The site on this thioredoxin domain-containing protein asks a binder to do two kinds of chemistry at once. A helix presents proline, tyrosine, alanine and isoleucine side chains for close packing, while lysines, an arginine and an aspartate around them need polar partners if they are to give up their water. The binder is a nanobody (VHH), and both chains are numbered sequentially, without an antibody numbering scheme. All structures and binding outcomes here are computed predictions, untested by experiment.

Target sequence: MITEITDREFEASIKGGLVIALFYKDKCPYCNAMKKILTKFAGMPAAQGKQIKYFQLNRESCPETVKELGVSRIPSLFIFRDNEKIAEKTGDVTYRQLEKMVS

Starting nanobody: QVQLQESGGGLVQAGGSLRLSCAASGTTSSIIMTGWYRQAPGKEREFVAAIILSGTTDYADSVKGRFTISRDNAKNTVYLQMNSLKPEDTAVYYCAVAVSDSPDNSEFDYWGQGTQVTVSS

Here is the predicted structure of the unmutated complex.
């Protein structure tokens, strides 16, 4: 399950553990395809044992977070471990790339 | 620079099927997403389906289960298989592509000229 959050929740959401945050916009077929990729990844063995939290942020609703992280292109993924960004990827992503970024 | 040519449109009775093709030429290696849109007279252009490089797809709710988008990389061609057609599917269908060099990967950069689909009752 990918949970919608905004600027208000962002700091608390990345505070602990392993987090994948998807930045998206409305009416974005590419973004919808990326949500499907993340949903399938969450069910895969590589993800199951890592207790990953999945969030999505609408670029238009999250101007402060977008500015802080330098989100320039949509869709984009940001990976955090204990409040620290450990990876980012713009555009399409493979399951092997996701596995590597969270390992 | 990418050029797109749609084909496969025509007249079909309700319940019938058509397959649209979108052939791409030019710098086709830059294409990251191909989509189909449609526009009926007097209406706004609306999203139908899209496919990204990994093969993941997205569909408008109105066509889910009836339409299938697919890609043949060897031919640089994307297809829209349209089954169980209804009169409300009548529209000009446009293919579009997003390319890797655009400022925003979520936007389509090049559009075809369109192909007419007419579904009679």
């Amino acid at each position: 399950m990918i949970t919608e959050i905004t600027d208000r929740e962002f700091e608390a959401s990345i505070k602990g553990g392993l987090v994948i945050a998807l930045f998206y916009k409305d009416k974005c077929p590419y973004c919808n395809a990326m949500k499907k990729i993340l949903t399938k990844f969450a069910g895969m063995p590589a993800a199951q044992g890592k207790q990953i939290k999945y969030f999505q942020l609408n670029r238009e609703s999250c101007p402060e977070t977008v500015k802080e992280l330098g989100v320039s292109r949509i869709p984009s993924l940001f990976i955090f471990r204990d409040n620290e960004k450990i990876a980012e990827k713009t555009g399409d992503v493979t399951y092997r790339q996701l596995e590597k970024m969270v390992s | 620079q990418v050029q797109l040519q749609e084909s496969g449109g025509g007249l079909v009775q309700a319940g019938g099927s058509l397959r649209l093709s979108c052939a791409a030429s030019g710098t086709t290696s830059s294409i990251i997403m191909t989509g189909w849109y449609r526009q009926a007279p007097g209406k706004e252009r609306e999203f139908v389906a899209a496919i990204i490089l990994s093969g993941t797809t997205d569909y408008a709710d109105s066509v889910k289960g009836r339409f299938t988008i697919s890609r043949d990389n060897a031919k640089n061609t994307v297809y829209l298989q349209m089954n169980s057609l209804k009169p409300e599917d009548t529209a000009v269908y446009y293919c579009a592509v997003a390319v890797s060099d655009s400022p925003d990967n979520s936007e389509f950069d090049y559009w075809g000229q369109g192909t007419q689909v007419t579904v009679s009752s």

At the start, CDR1, CDR2 and framework Phe47 of the nanobody cover the target helix from Pro29 to Ile37. CDR2 also reaches target Asp92, and CDR3 meets the target loops carrying Lys25, Arg73 and Ile74. Each trial mutates the best design so far, called the template, and is compared with it.

## Trial 1: Met33→Phe and Thr56→Val

Met33 in CDR1 rests against target Pro29 and Tyr30, and Thr56 in CDR2 against target Ala33, Lys36 and Ile37. With phenylalanine and valine in their places, the design is a much poorer predicted binder, and both mutations are dropped. The new side chains touch the same target residues, so the contacts do not explain the loss. The rigid ring may fit badly, or the threonine hydroxyl may be missed.

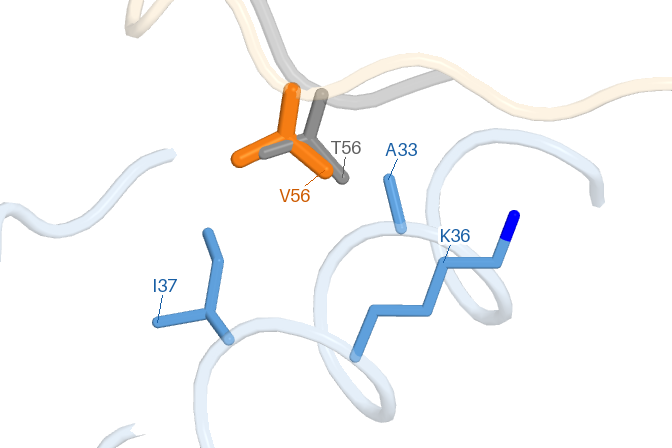
Thr56→Val beside target Ala33, Lys36 and Ile37, with the old side chain in gray, the new one in orange and target residues in blue. Here and below, any dashes link polar atoms that lie close in one sampled model; a bond that most other predictions lack is treated as absent in the text.

## Trial 2: Ser100→Ala

This mutation removes the hydroxyl of CDR3 Ser100, whose backbone hydrogen-bonds to target Arg73. The result is a far poorer predicted binder with no reliable placement on the target, and serine stays. Alanine has the same backbone groups, so that bond is no obvious explanation. The hydroxyl may instead help shape the loop.

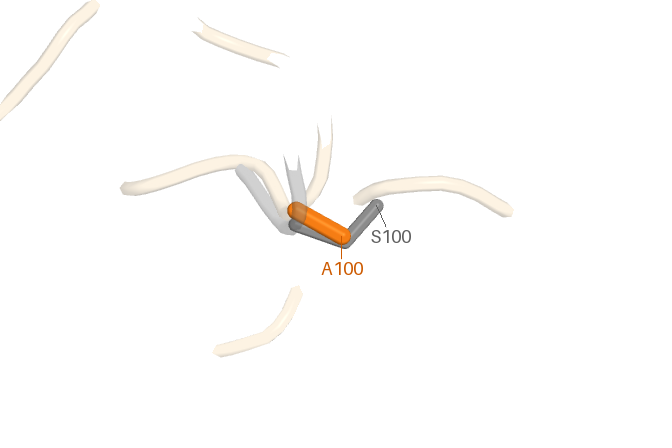
Ser100→Ala, with the variant laid onto the template's pose and no target residue near enough to draw.

## Trial 3: Ile52→Gln and Thr56→His

In CDR2, Ile52 lies against target Tyr30 and Ala33, while Thr56 covers target Ala33, Lys36 and Ile37. Substituting glutamine and histidine makes a much poorer predicted binder, which is discarded. Its position on the target is uncertain, so no new contacts can be assigned. An amide may be costly to bury on this nonpolar patch, and an imidazole may crowd the helix, but the two effects cannot be separated.

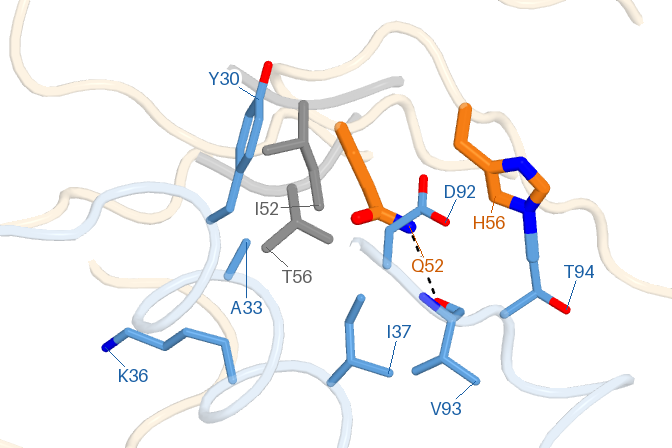
Ile52→Gln and Thr56→His among target residues including Tyr30, Ala33, Lys36, Ile37 and Asp92.

## Trial 4: Met33→Pro

Proline replaces the CDR1 methionine that covers target Pro29 and Tyr30. The variant is a far poorer predicted binder without a dependable pose, so the template is unchanged. Proline lacks both the reach of methionine and a backbone NH, so it probably gives up packing and may also distort the end of CDR1.

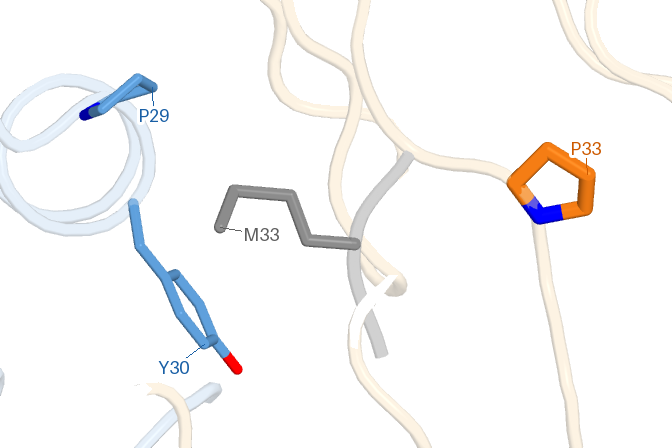
Met33→Pro, with the variant laid onto the template's pose, beside target Pro29 and Tyr30.

## Trial 5: Asp104→Phe and Asn105→Ser

In CDR3, Asp104 forms a salt bridge with target Arg59, and Asn105 leans on target Tyr30 while hydrogen-bonding to target Arg73. Changing them to phenylalanine and serine yields a much poorer predicted binder, and neither is kept. No trustworthy arrangement of the complex emerges. Removing an acid near basic target residues is a plausible cause, though the shorter reach of serine could matter as well.

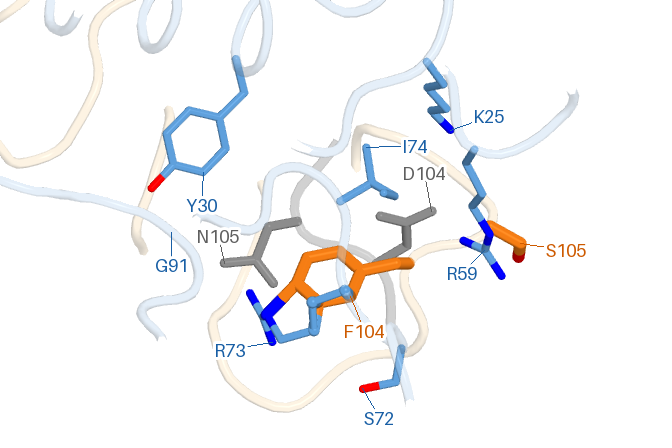
Asp104→Phe and Asn105→Ser with target residues including Lys25, Tyr30, Arg59, Arg73 and Ile74.

## Trial 6: Thr56→Ser

Serine keeps the hydroxyl but loses the methyl group of CDR2 Thr56, which contacts target Ala33, Lys36 and Ile37. This design is a better predicted binder and becomes the template.

Ser56 still sits against target Ala33 and Ile37, and now hydrogen-bonds to the backbone of that alanine. Target Lys36 gains a hydrogen bond with binder Thr57 and loses its salt bridge with binder Asp58. Without the methyl group, the hydroxyl is probably freer to approach the helix backbone. A preference for a small hydrogen-bond donor would also fit the valine and histidine results, although each of those came with a second mutation.

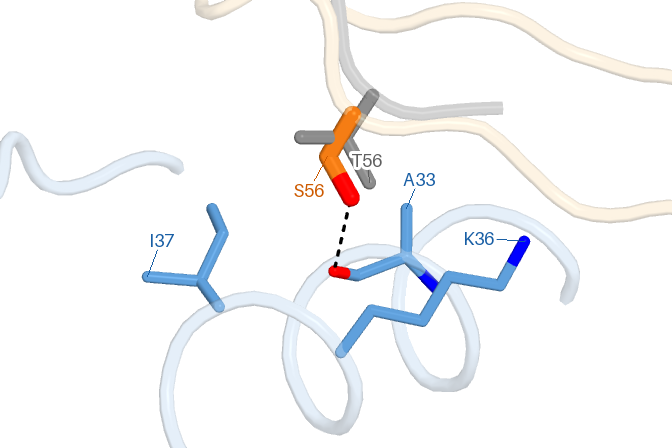
Thr56→Ser next to target Ala33, Lys36 and Ile37.

## Trial 7: Asp58→Glu

CDR2 Asp58 now nestles against target Pro29 and Asn32 and hydrogen-bonds to the latter. Glutamate, with the same charge and one more methylene, gives a far poorer predicted binder and is not retained. Its binding geometry is unresolved. Charge alone appears insufficient here, and the longer side chain may carry the carboxylate past its partner.

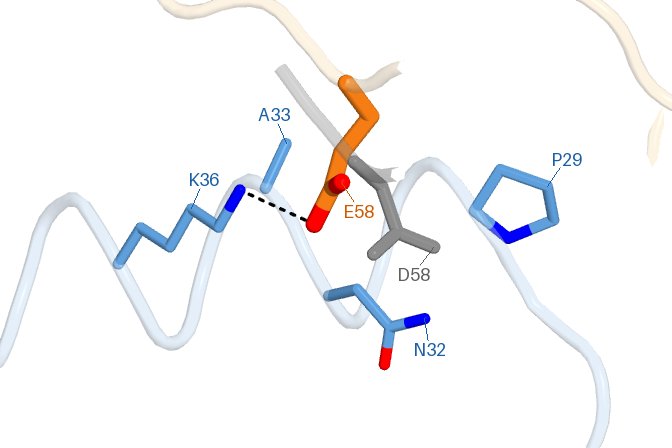
Asp58→Glu near target Pro29, Asn32, Ala33 and Lys36.

## Trial 8: Ile32→Phe

An aromatic ring replaces CDR1 Ile32, which lies against target Tyr30. The outcome is a much poorer predicted binder, so isoleucine remains. Phe32 still meets the same tyrosine, and the contacts offer no clear cause. The larger side chain may disturb how the neighboring binder loops settle around it.

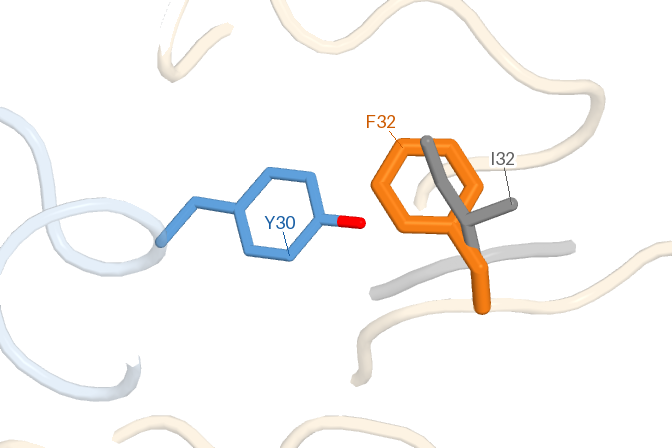
Ile32→Phe alongside target Tyr30.

## Trial 9: Ser102→Ile

Ser102 in CDR3 hydrogen-bonds through its backbone to target Arg73. With isoleucine there, the nanobody is a far poorer predicted binder, and the mutation is dropped. Ile102 makes no lasting contact with the target, and binder Asn105 also loses its hydrogen bond to target Arg73. A bulky, β-branched residue probably changes the course of the loop, which would explain why the effect spreads beyond the mutated position.

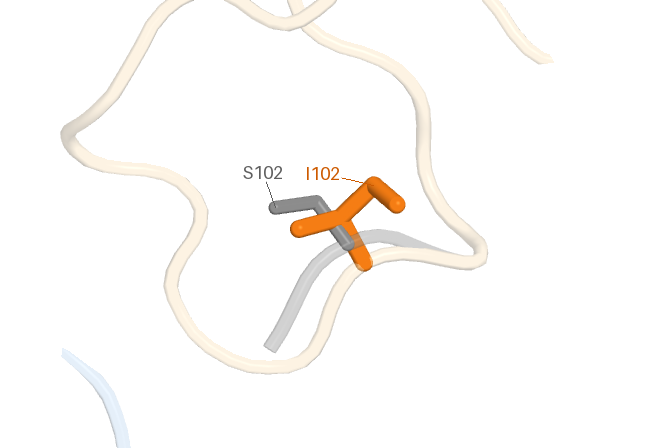
Ser102→Ile, with no target residue close enough to be drawn.

## Trial 10: Asp109→Lys

This mutation reverses the charge of CDR3 Asp109, which has no persistent contact with the target. It produces a better predicted binder, and Lys109 joins Ser56 in the template. The lysine has no stable target contact either, so direct interactions do not account for the gain. An indirect effect on the conformation of CDR3 is one possibility.

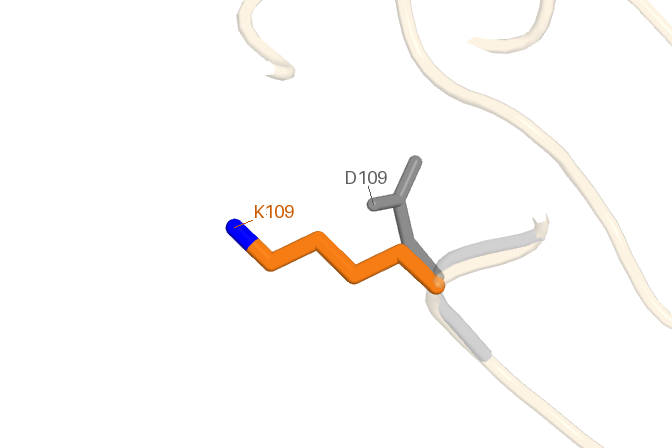
Asp109→Lys, with no target residue within drawing range.

## Trial 11: Ile52→Arg and Leu53→Val

In the current template, CDR2 Ile52 fits against target Tyr30, Ala33 and Asp92, and its neighbor Leu53 only grazes that aspartate. The arginine and valine variant is a much poorer predicted binder that cannot be placed with confidence, and it is set aside. Arginine could in principle pair with the aspartate, but its long, charged side chain probably suits the compact isoleucine site badly. A contribution from valine cannot be excluded.

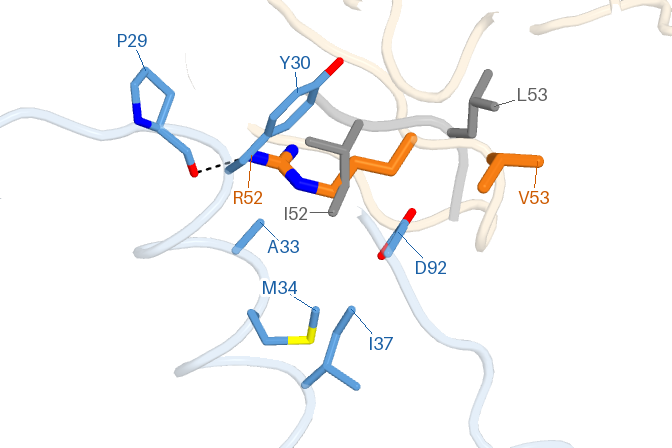
Ile52→Arg and Leu53→Val with target Pro29, Tyr30, Ala33, Met34, Ile37 and Asp92.

## Trial 12: Ile32→Val and Asn105→Asp

CDR1 Ile32 and CDR3 Asn105 both touch target Tyr30, and the asparagine also hydrogen-bonds to target Arg73. Shortening the first to valine and making the second an aspartate gives a better predicted binder. Both mutations enter the template.

Asp105 forms a salt bridge with target Arg73, while Val32 only brushes target Tyr30. Elsewhere in CDR3, Ser106 gains a hydrogen bond to the backbone of target Ile74. Binder Asp104 loses its own bond to that backbone and its salt bridge with target Arg59, and binder Ser100 loses its backbone bond to target Arg73. The new charge pair is an appealing explanation for the net gain, but neither mutation is tested alone, so neither can be given the credit.

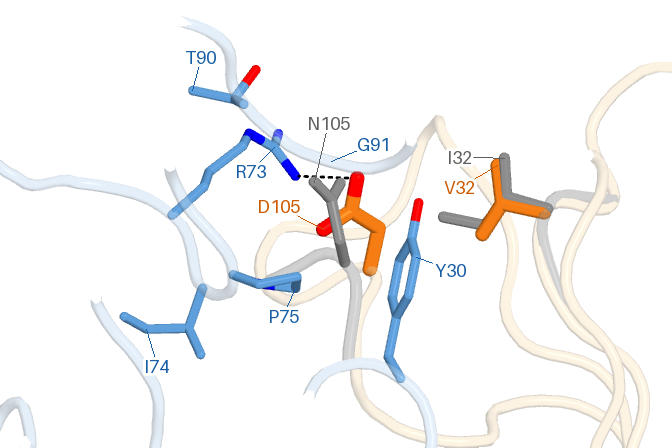
Asn105→Asp and Ile32→Val with target residues including Tyr30, Arg73, Ile74 and Pro75.

## Trial 13: Asp58→Pro

Proline takes the place of CDR2 Asp58, which contacts target Pro29 and hydrogen-bonds to target Asn32. The design is a poorer predicted binder and is not carried forward. Pro58 lies against target Asn32, Ala33 and Lys36 but makes no hydrogen bond, and binder Ser106 loses its bond to the backbone of target Ile74. The new packing apparently does not repay the lost polar interactions.

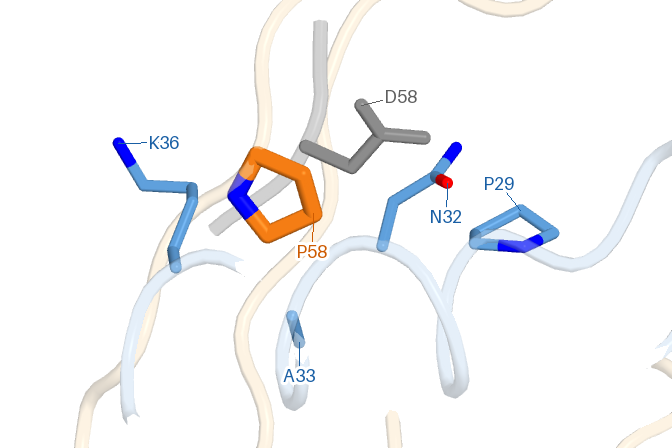
Asp58→Pro beside target Pro29, Asn32, Ala33 and Lys36.

## Trial 14: Asp58→Asn

The same binder aspartate, seated against target Pro29 and Asn32, becomes a neutral amide of nearly equal size. A far poorer predicted binder results, and aspartate stays. Asn58 still touches target Asn32, but the hydrogen bond and the proline contact are gone. Taken with glutamate and proline, this suggests that the position needs both a carboxylate and a short reach.

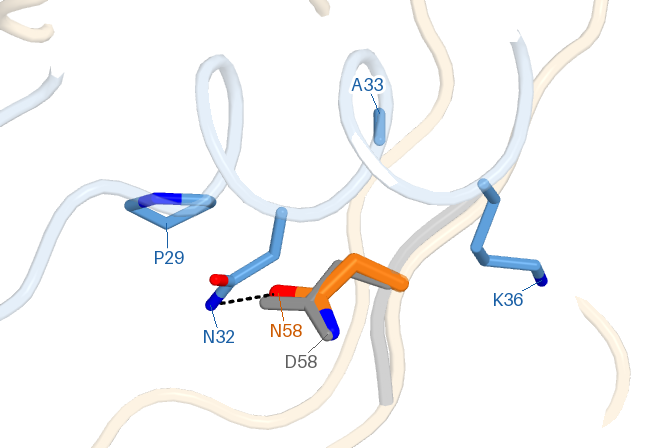
Asp58→Asn with target Pro29, Asn32, Ala33 and Lys36.

## Trial 15: Ile52→Pro and Pro103→Val

CDR2 Ile52 is in contact with target Tyr30, Ala33 and Asp92, whereas CDR3 Pro103 just skims target Arg73. Putting proline at the first position and valine at the second makes a much poorer predicted binder with no well-defined pose, and the template stands. The new proline may sacrifice packing and disrupt the CDR2 backbone, while removing the old one may loosen CDR3. Either could be responsible.

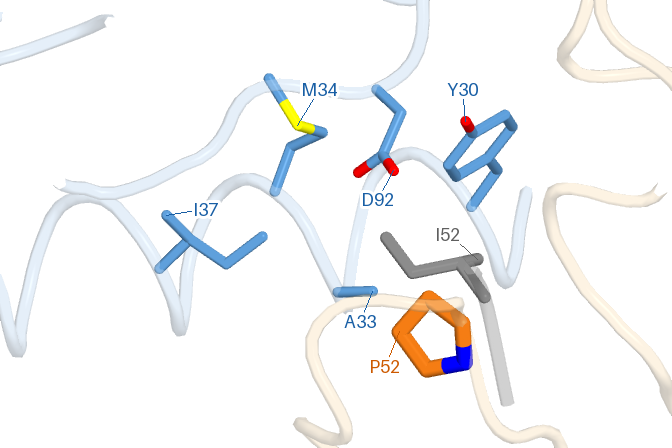
Ile52→Pro among target Tyr30, Ala33, Met34, Ile37 and Asp92.

## Trial 16: Tyr59→Ala

Alanine replaces CDR2 Tyr59, which makes only glancing contact with target Lys36. The variant is a comparable predicted binder, and the template keeps its tyrosine. Ala59 has no consistent target contact. That so large a truncation changes so little suggests the ring contributes little to this interface.

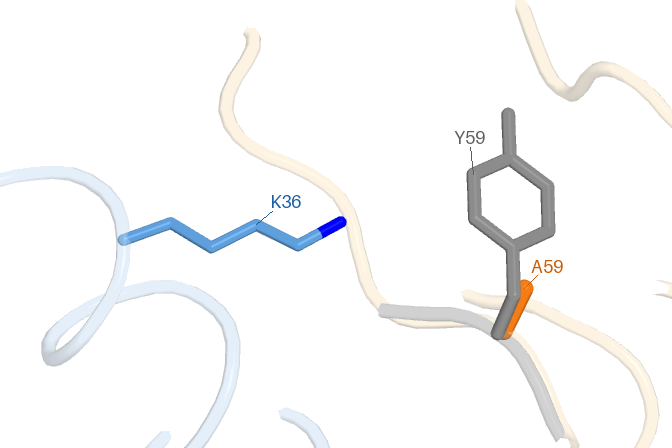
Tyr59→Ala near target Lys36.

## The resulting design

The best design overall is the template from trial 12, carrying Ile32→Val, Thr56→Ser, Asn105→Asp and Asp109→Lys. It is a far better predicted binder than the starting nanobody, and its interface is modelled with confidence.

Final nanobody: QVQLQESGGGLVQAGGSLRLSCAASGTTSSIVMTGWYRQAPGKEREFVAAIILSGSTDYADSVKGRFTISRDNAKNTVYLQMNSLKPEDTAVYYCAVAVSDSPDDSEFKYWGQGTQVTVSS

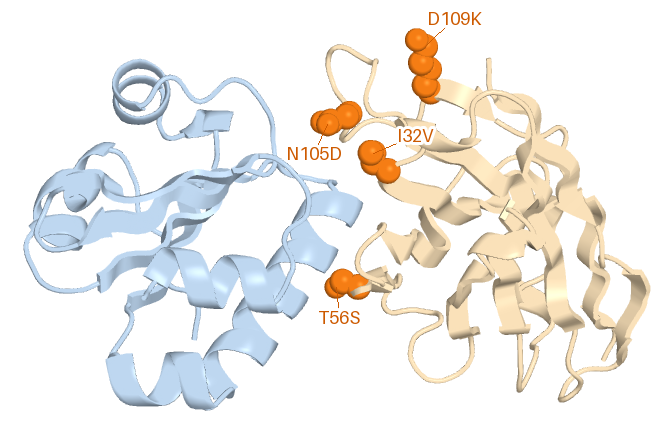
The whole final complex, with the target in pale blue, the binder in pale orange and side chains that differ from the start as orange spheres.

## What the target wants from a binder

Over the target helix, the predictions favor closely fitted nonpolar packing. Binder Met33 and Phe47 cover target Pro29, and binder Met33 and Ile52 meet target Tyr30. Every variant that replaces binder Met33 or Ile52 is a much poorer predicted binder, although most carry a second mutation. At binder position 32, a modest aliphatic side chain is preferred to phenylalanine.

Around that patch, the predictions favor short polar side chains in CDR2: serine at 56 to reach the backbone of target Ala33, and aspartate at 58 for target Asn32. Binder Thr57 hydrogen-bonds to target Lys36, and binder Ser54 and the backbone of binder Leu53 engage target Asp92.

In CDR3, the favored design presents acids to the target's basic loops. Binder Asp104 and Glu107 pair with target Lys25, binder Asp105 pairs with target Arg73, and binder Ser106 hydrogen-bonds to target Lys25 and the backbone of target Ile74. Serine is preferred at binder positions 100 and 102, and lysine over aspartate at 109, possibly for their effects on loop shape.

The predictions argue against added bulk or proline where the binder faces the helix, and against large nonpolar residues in the polar stretch of CDR3. They also caution against assuming that a conservative mutation is safe, since neither glutamate nor asparagine can stand in for binder Asp58.